# Substitutions in a nanobody designed against Bgt-51729

The target is Bgt-51729 from Blumeria graminis.

Target sequence: MKFLGAASTGAITSLLLLVPAALGTQVYTCYRSQPLSKALIDDLARYATADQVYENDPGYGDRQVHKTHRFSKNKDATGSVDYLIQIVGPQNTIMVFEYSSHSWLECPLS

Starting nanobody, numbered sequentially rather than by an antibody scheme: QVQLQESGGGLVQAGGSLRLSCAASGSVSGITQMGWYRQAPGKQREFVAISLDGDTFYAGSVKGRFTISRDNAKNTVYLQMNSLEPEDTAVYYCNVLRRGVSYWGQGTQVTVSA

Predicted structure:
């Protein structure tokens, strides 16, 4: 499977060690890519829109998805990593997904 | 206080290319993020691309067509826009985040004709 090649796993090239703070530093931990900071996700979520909620998105029909924002992280020698932000439910909860292995995999906040 | 100067906008035919530049001056130490946003007439401002800590991020609508790059020595961020479509027509704004404070340029017009 060509697009499942190891080239996308070069994300560990960064020795930018996220200092694990005892608390207060929250990240979305994704399957393949480096963690995404809560600060970055909060900023990008401000640009979510209602006109790109699609039937093949995770949780469609099961969750009340109000808005989405799609973005990608590009690396020089490898392909991009695609991400999806969903704003869901009555409290406008943010969920983040990484596209991997032909599906959207959740990046839990920790 | 950060001052931002955008340049490189203009009129281009669909399929064409433009390169935007944004130079930051003034109190530029501590800039962590530089990026591009756009606002089309009658629409809300939308995210286009950011450069943050050596990483680049792109809105899905421009992925593969636009490339952000940054020259930290000149405190300048660039946006190479290829395969332009009429839907890319907007005022493009440079944005800089310095020590938690967001600074905006005055914008440069990009117009893509069919």
């Amino acid at each position: 499977m060509k697009f499942l090649g190891a080239a996308s796993t070069g994300a560990i090239t960064s020795l930018l060690l996220l200092v694990p703070a005892a608390l207060g530093t929250q990240v979305y931990t994704c399957y393949r890519s480096q963690p995404l900071s809560k600060a970055l996700i909060d900023d990008l979520a401000r640009y979510a829109t209602a006109d790109q909620v699609y039937e093949n998105d995770p949780g469609y029909g099961d969750r009340q998805v109000h808005k989405t924002h799609r973005f990608s992280k590009n690396k020089d020698a490898t392909g991009s990593v695609d991400y999806l932000i969903q704003i869901v439910g009555p409290q406008n909860t943010i969920m983040v997904f990484e596209y991997s292995s032909h599906s959207w995999l959740e990046c839990p906040l920790s | 206080q950060v001052q931002l100067q955008e340049s490189g906008g203009g009129l281009v035919q669909a399929g064409g290319s433009l390169r935007l530049s944004c130079a930051a001056s003034g109190s530029v130490s501590g800039i962590t993020q530089m990026g591009w946003y756009r606002q089309a007439p009658g629409k809300q401002r939308e995210f286009v691309a950011i450069s943050l800590d050596g990483d680049t991020f792109y809105a899905g609508s421009v992925k593969g067509r636009f490339t952000i790059s940054r020259d930290n020595a000149k405190n300048t961020v660039y946006l190479q826009m290829n395969s332009l479509e009429p839907e890319d027509t907007a005022v493009y704004y440079c944005n800089v985040l310095r020590r938690g404070v967001s600074y905006w340029g005055q914008g440069t017009q990009v117009t893509v004709s069919a």

All structures and binding outcomes here are computed, and none has been measured.

(1) The first variant changes binder Phe57 to Tyr in CDR2, where the original ring rests against target Leu40, Phe71 and Lys73. The substitution is predicted to be tolerated, without gain, so the starting design remains the running best. Tyrosine keeps the same contacts, suggesting room for its hydroxyl, and binder Tyr37 gains a hydrogen bond to target Asp43.

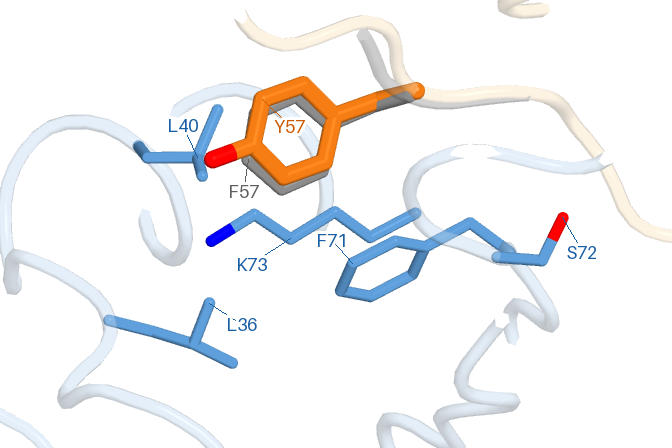
Phe57 to Tyr near target Leu40, Phe71 and Lys73, with the old side chain gray, the new one orange and target residues blue. Each close-up shows one of several predicted models, with close polar atoms joined by dashes; the text counts only contacts that most of the models share.

(2) Binder Phe57 to Gln replaces the same ring with a polar amide. This is predicted to be damaging. No reliable pose emerges, plausibly because glutamine cannot supply the ring's broad nonpolar face.

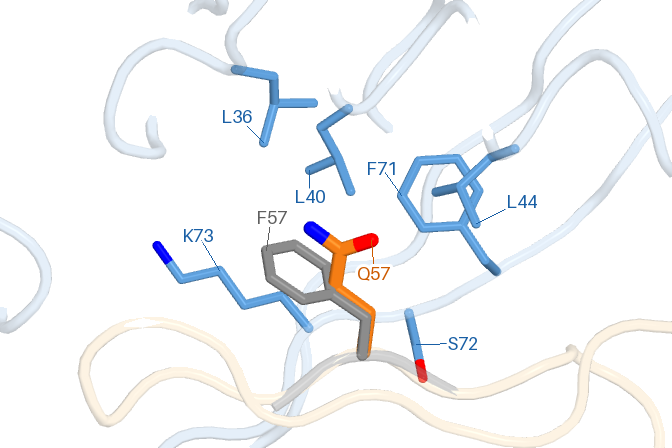
Phe57 to Gln, overlaid on the earlier pose, near target Leu40, Phe71 and Lys73.

(3) Binder Leu52 to Tyr enlarges a CDR2 residue that only grazes target Leu40. The prediction is that this is damaging. The complex cannot be modelled with confidence, so crowding by the ring is only a possibility.

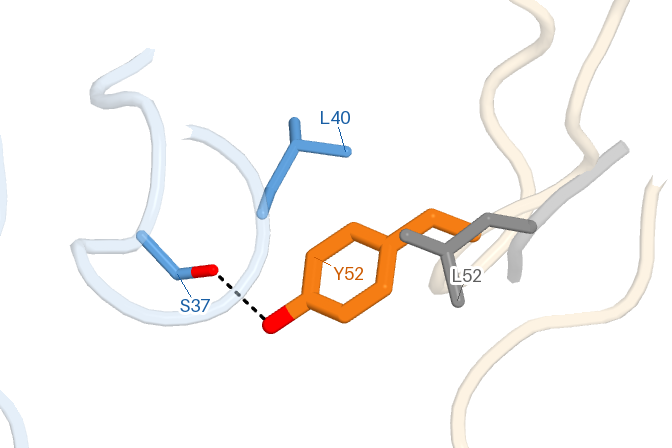
Leu52 to Tyr beside target Ser37 and Leu40.

(4) Binder Thr56 to Ser is combined with Phe57 to Trp. The threonine hydrogen-bonds to target Asn74, backbone to backbone, next to the phenylalanine's packing site. Together they are predicted to be damaging. The binder's placement becomes uncertain; tryptophan may be too bulky, but its effect is not isolated.

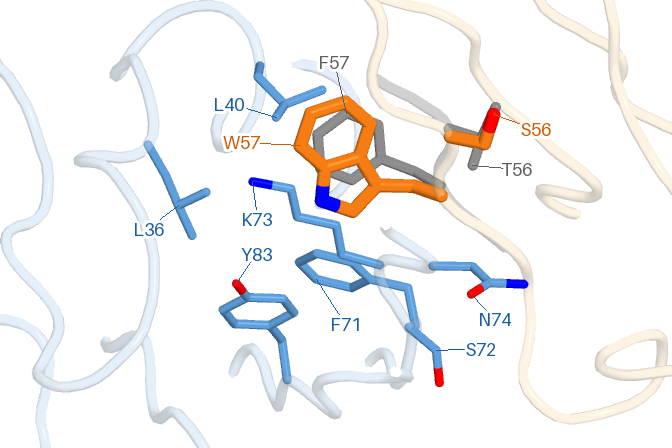
Thr56 to Ser and Phe57 to Trp near target Leu40, Phe71, Lys73 and Asn74.

(5) Binder Phe57 to Ile offers target Leu40, Phe71 and Lys73 a branched aliphatic group in place of the ring. A damaging effect is predicted. There is no dependable pose, which suggests that hydrophobicity alone is insufficient here.

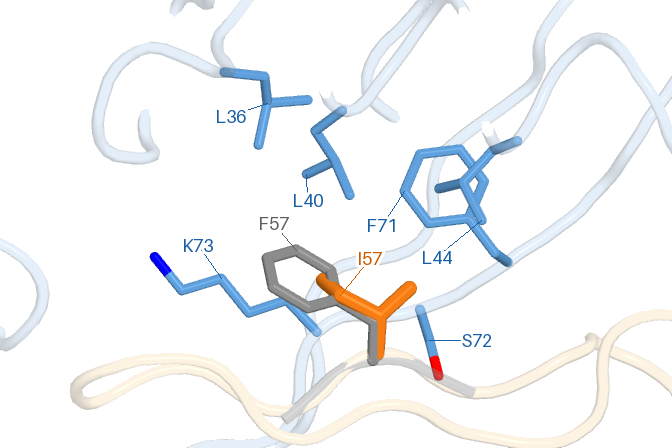
Phe57 to Ile, overlaid on the earlier pose, near target Leu40, Phe71 and Lys73.

(6) Binder Gln33 to His, in CDR1, accompanies Leu52 to Ile. The original residues lightly brush target Asp43 and Leu40, respectively. The pair is predicted to be damaging. No clear pose results, and such marginal contacts do not explain the loss.

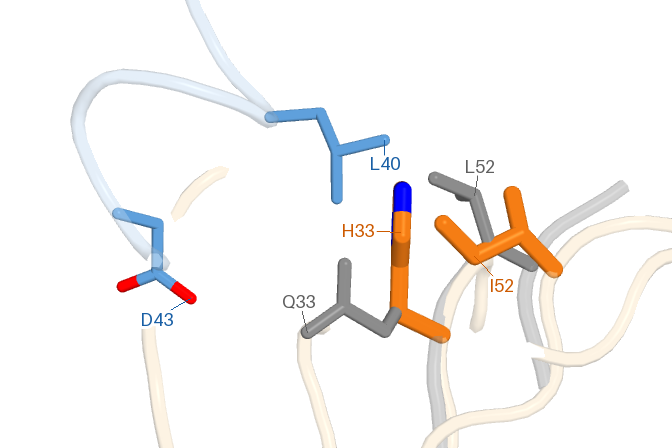
Gln33 to His and Leu52 to Ile, overlaid on the earlier pose, near target Leu40 and Asp43.

(7) Binder Phe57 to Tyr is paired with Tyr58 to Met. Beside the Phe57 packing site, Tyr58 lies against target Asn74 and shares a backbone hydrogen bond with target Ser72. This variant is predicted to be strongly advantageous and becomes the running best. Tyr57 preserves the ring contacts, while Met58 keeps the backbone bond but no longer leans on Asn74. Because Tyr57 alone makes little difference, the gain probably comes from Met58, by itself or together with Tyr57. The contacts do not show why.

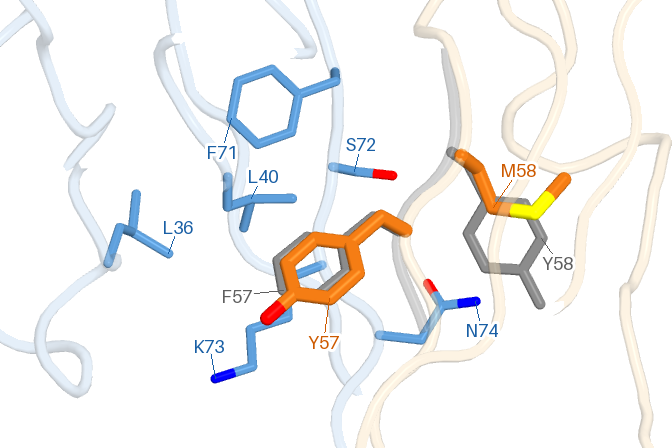
Phe57 to Tyr and Tyr58 to Met near target Leu40, Phe71, Ser72, Lys73 and Asn74.

(8) Binder Ala59 to Tyr extends a small CDR2 residue that scarcely reaches target Arg70 and Phe71. Predicted to be advantageous, it is carried forward. The new ring lies against target His69, probably using surface that alanine cannot reach.

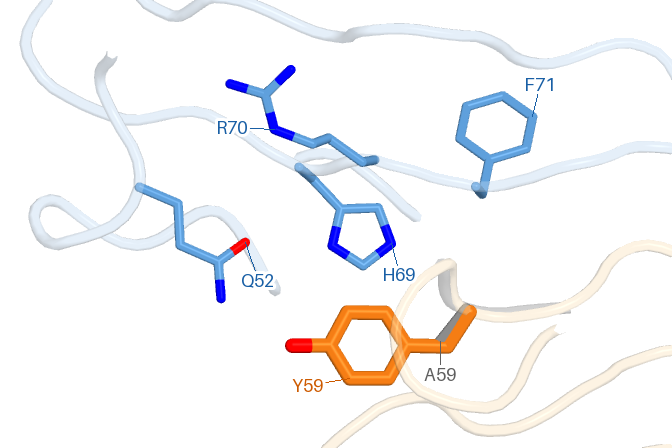
Ala59 to Tyr near target Gln52, His69, Arg70 and Phe71.

(9) Binder Leu52 to His puts a polar ring where leucine skims target Leu40. The predicted effect is severely damaging, and no trustworthy pose is found. Taken with the tyrosine result, this suggests that leucine's shape matters, perhaps for supporting CDR2.

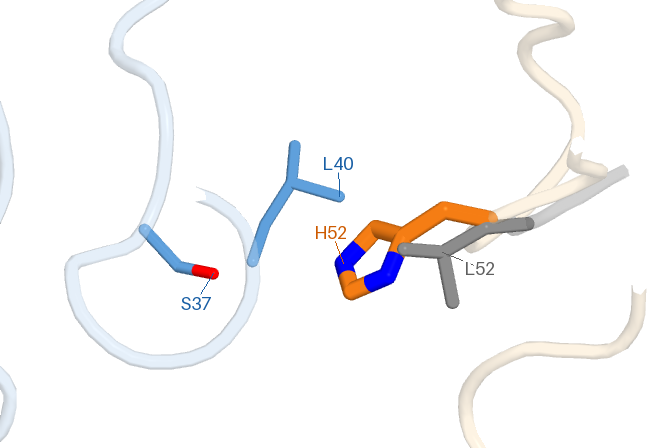
Leu52 to His beside target Ser37 and Leu40.

(10) Binder Tyr57 to Met exchanges the ring on target Leu40, Phe71 and Lys73 for a flexible nonpolar chain. It is predicted to be highly damaging. The binding mode is left uncertain, as with isoleucine, consistent with a need for a flat aromatic group.

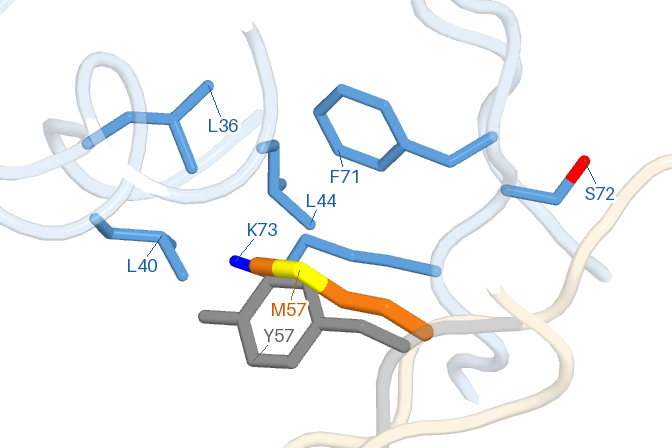
Tyr57 to Met near target Leu40, Phe71 and Lys73.

(11) Binder Thr56 to Ser removes a methyl group from a residue whose backbone and side chain both hydrogen-bond to the backbone of target Asn74. The change is predicted to be tolerated, and the running best keeps threonine. Serine retains the bond between backbones and rests against Asn74, although the side-chain bond is lost. The main chain appears to matter most.

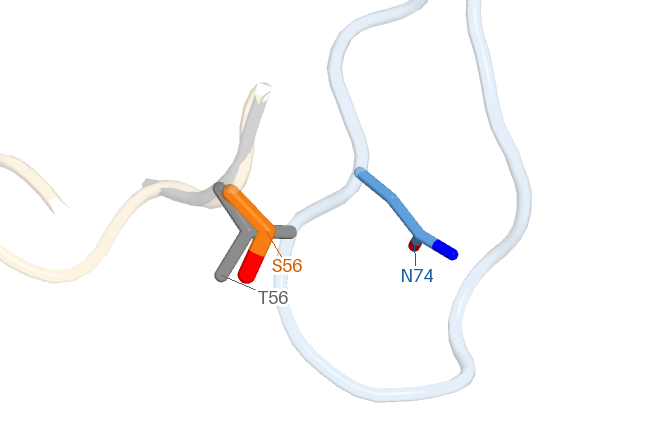
Thr56 to Ser beside target Asn74.

(12) Binder Gln33 to Arg alters a residue with no stable target contact in the running best. This substitution is predicted to be advantageous and is retained. Arginine forms a salt bridge with Asp43 on the target helix, so its length and positive charge are the likely reasons.

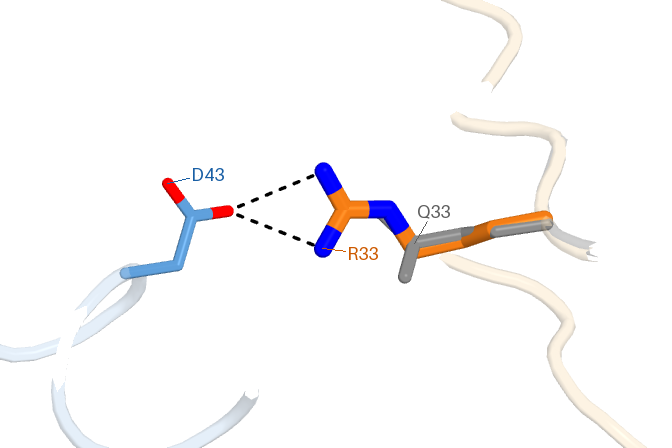
Gln33 to Arg beside target Asp43.

(13) Binder Tyr57 to Glu introduces a negative charge where the ring meets target Leu40, Phe71 and Lys73. The variant is predicted to be strongly damaging. The pose shifts, leaving glutamate in only glancing contact with target Gln34 and Lys73. Binder Asp55 loses its packing and salt bridge with target Lys73, and binder Thr56 loses its backbone bond to target Asn74. Binder Met58 now engages Asn74 and binder Tyr59 meets target Leu36, apparently without compensating. The ring therefore seems to hold CDR2 in register along the target strand.

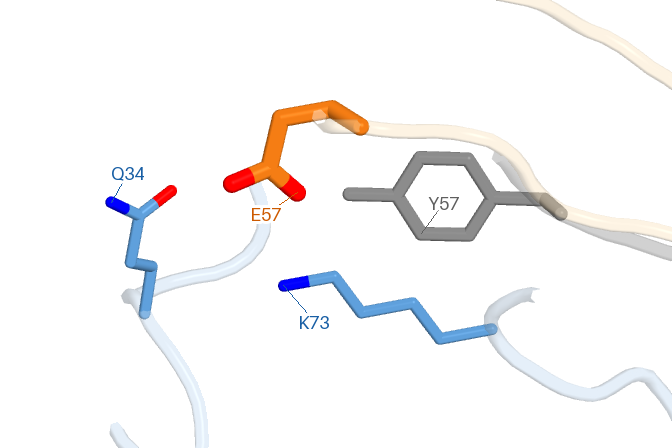
Tyr57 to Glu near target Gln34 and Lys73, with the earlier binder overlaid on the new pose.

(14) Binder Tyr59 to Asp replaces a ring that lies against target His69 and, in the running best, hydrogen-bonds to target Gln52. The substitution is predicted to be advantageous and joins the running best. Aspartate gives up those contacts for a hydrogen bond to His69, suggesting that a short polar partner suits this histidine better than ring packing does.

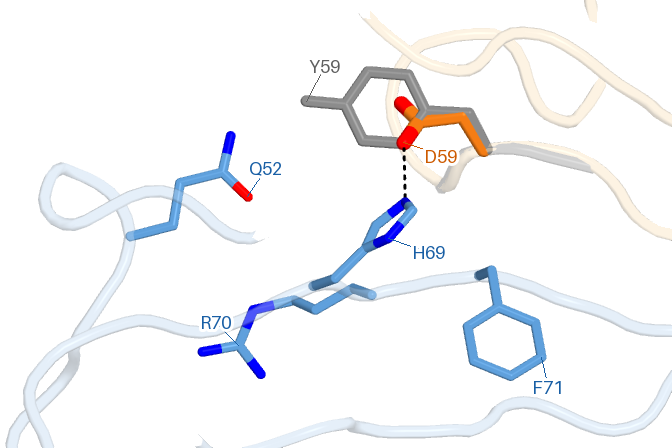
Tyr59 to Asp near target Gln52, His69, Arg70 and Phe71.

(15) Binder Asp59 to Met swaps the carboxylate bonded to target His69 for a nonpolar chain. This is predicted to be damaging. Like the original alanine, methionine merely brushes target Arg70 and Phe71, so the loss probably reflects disengagement from His69.

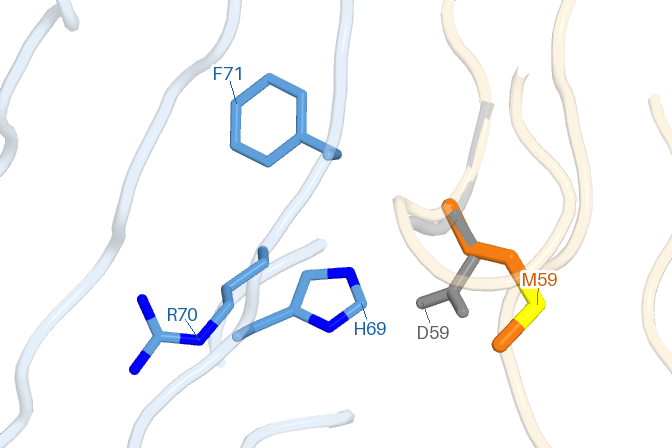
Asp59 to Met near target His69, Arg70 and Phe71.

(16) Binder Thr56 to Met lengthens the residue whose backbone pairs with target Asn74. It is predicted to be tolerated and is not carried forward. The backbone bond persists, as with serine, which likely explains the indifference to the side chain.

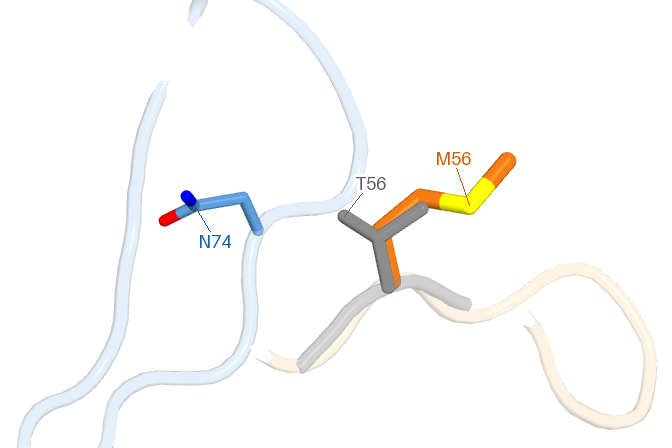
Thr56 to Met beside target Asn74.

(17) Binder Val28 to Ile in CDR1 is combined with Ser102 to Gln in CDR3. Neither original residue contacts the target consistently. The pair is predicted to be tolerated, leaving the running best unchanged. Ile28 still has no lasting contact, while Gln102 hydrogen-bonds to target Asp43. That bond may add little because binder Arg33 already engages the same carboxylate in the running best.

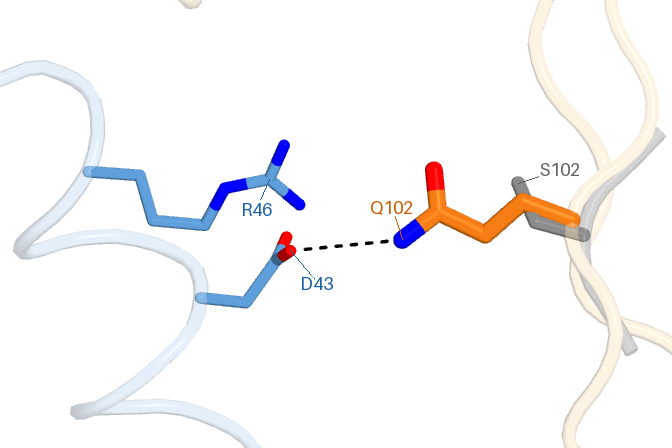
Ser102 to Gln near target Asp43 and Arg46.

(18) Binder Tyr57 to Asp places a short acid at the ring's site on target Leu40, Phe71 and Lys73. A severely damaging effect is predicted. No reliable pose remains, and, as with glutamate, a carboxylate is probably a poor match for this largely nonpolar patch.

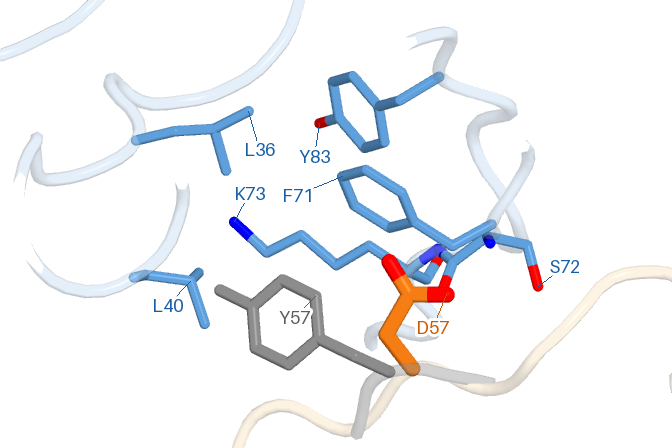
Tyr57 to Asp, overlaid on the earlier pose, near target Leu40, Phe71 and Lys73.

The overall best design is variant 14, which differs from the start by Gln33 to Arg, Phe57 to Tyr, Tyr58 to Met and Ala59 to Asp. Together these are predicted to be strongly advantageous, and the interface is modelled with confidence.

Final sequence: QVQLQESGGGLVQAGGSLRLSCAASGSVSGITRMGWYRQAPGKQREFVAISLDGDTYMDGSVKGRFTISRDNAKNTVYLQMNSLEPEDTAVYYCNVLRRGVSYWGQGTQVTVSA

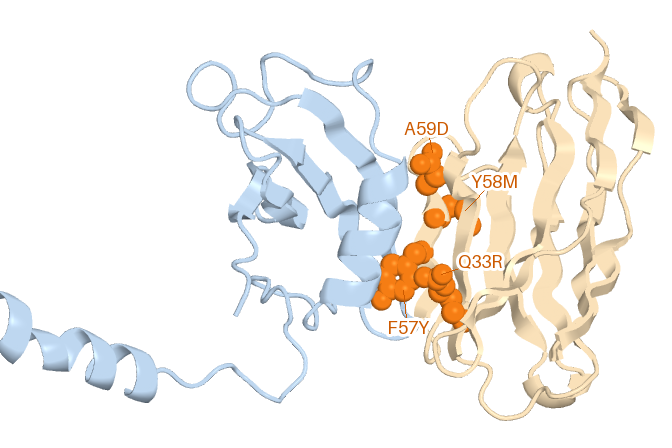
The final complex, with the target pale blue, the binder pale orange and side chains that differ from the start as orange spheres.

The predictions favor a binder that runs along the target strand from His69 to Asn74. Binder residues 56, 58 and 60 make backbone hydrogen bonds to target Asn74, Ser72 and Arg70, respectively. Position 57 needs Phe or Tyr against target Leu40, Phe71 and Lys73. Position 56 accepts Thr, Ser or Met, and Met is preferred to Tyr at 58, at least beside Tyr57.

Around this core, the models favor complementary polar groups: Arg33 for target Asp43 and Asp59 for target His69. The final binder also retains salt bridges from Asp55 to target Lys73 and from Lys63 to target Asp82, while its framework Tyr37 and Phe47 cover target Tyr47, although these positions are never varied. The predictions argue against aliphatic, amide or acidic residues at binder position 57, against Tyr or His in place of Leu52, and against side chains at 59 that leave target His69 unengaged.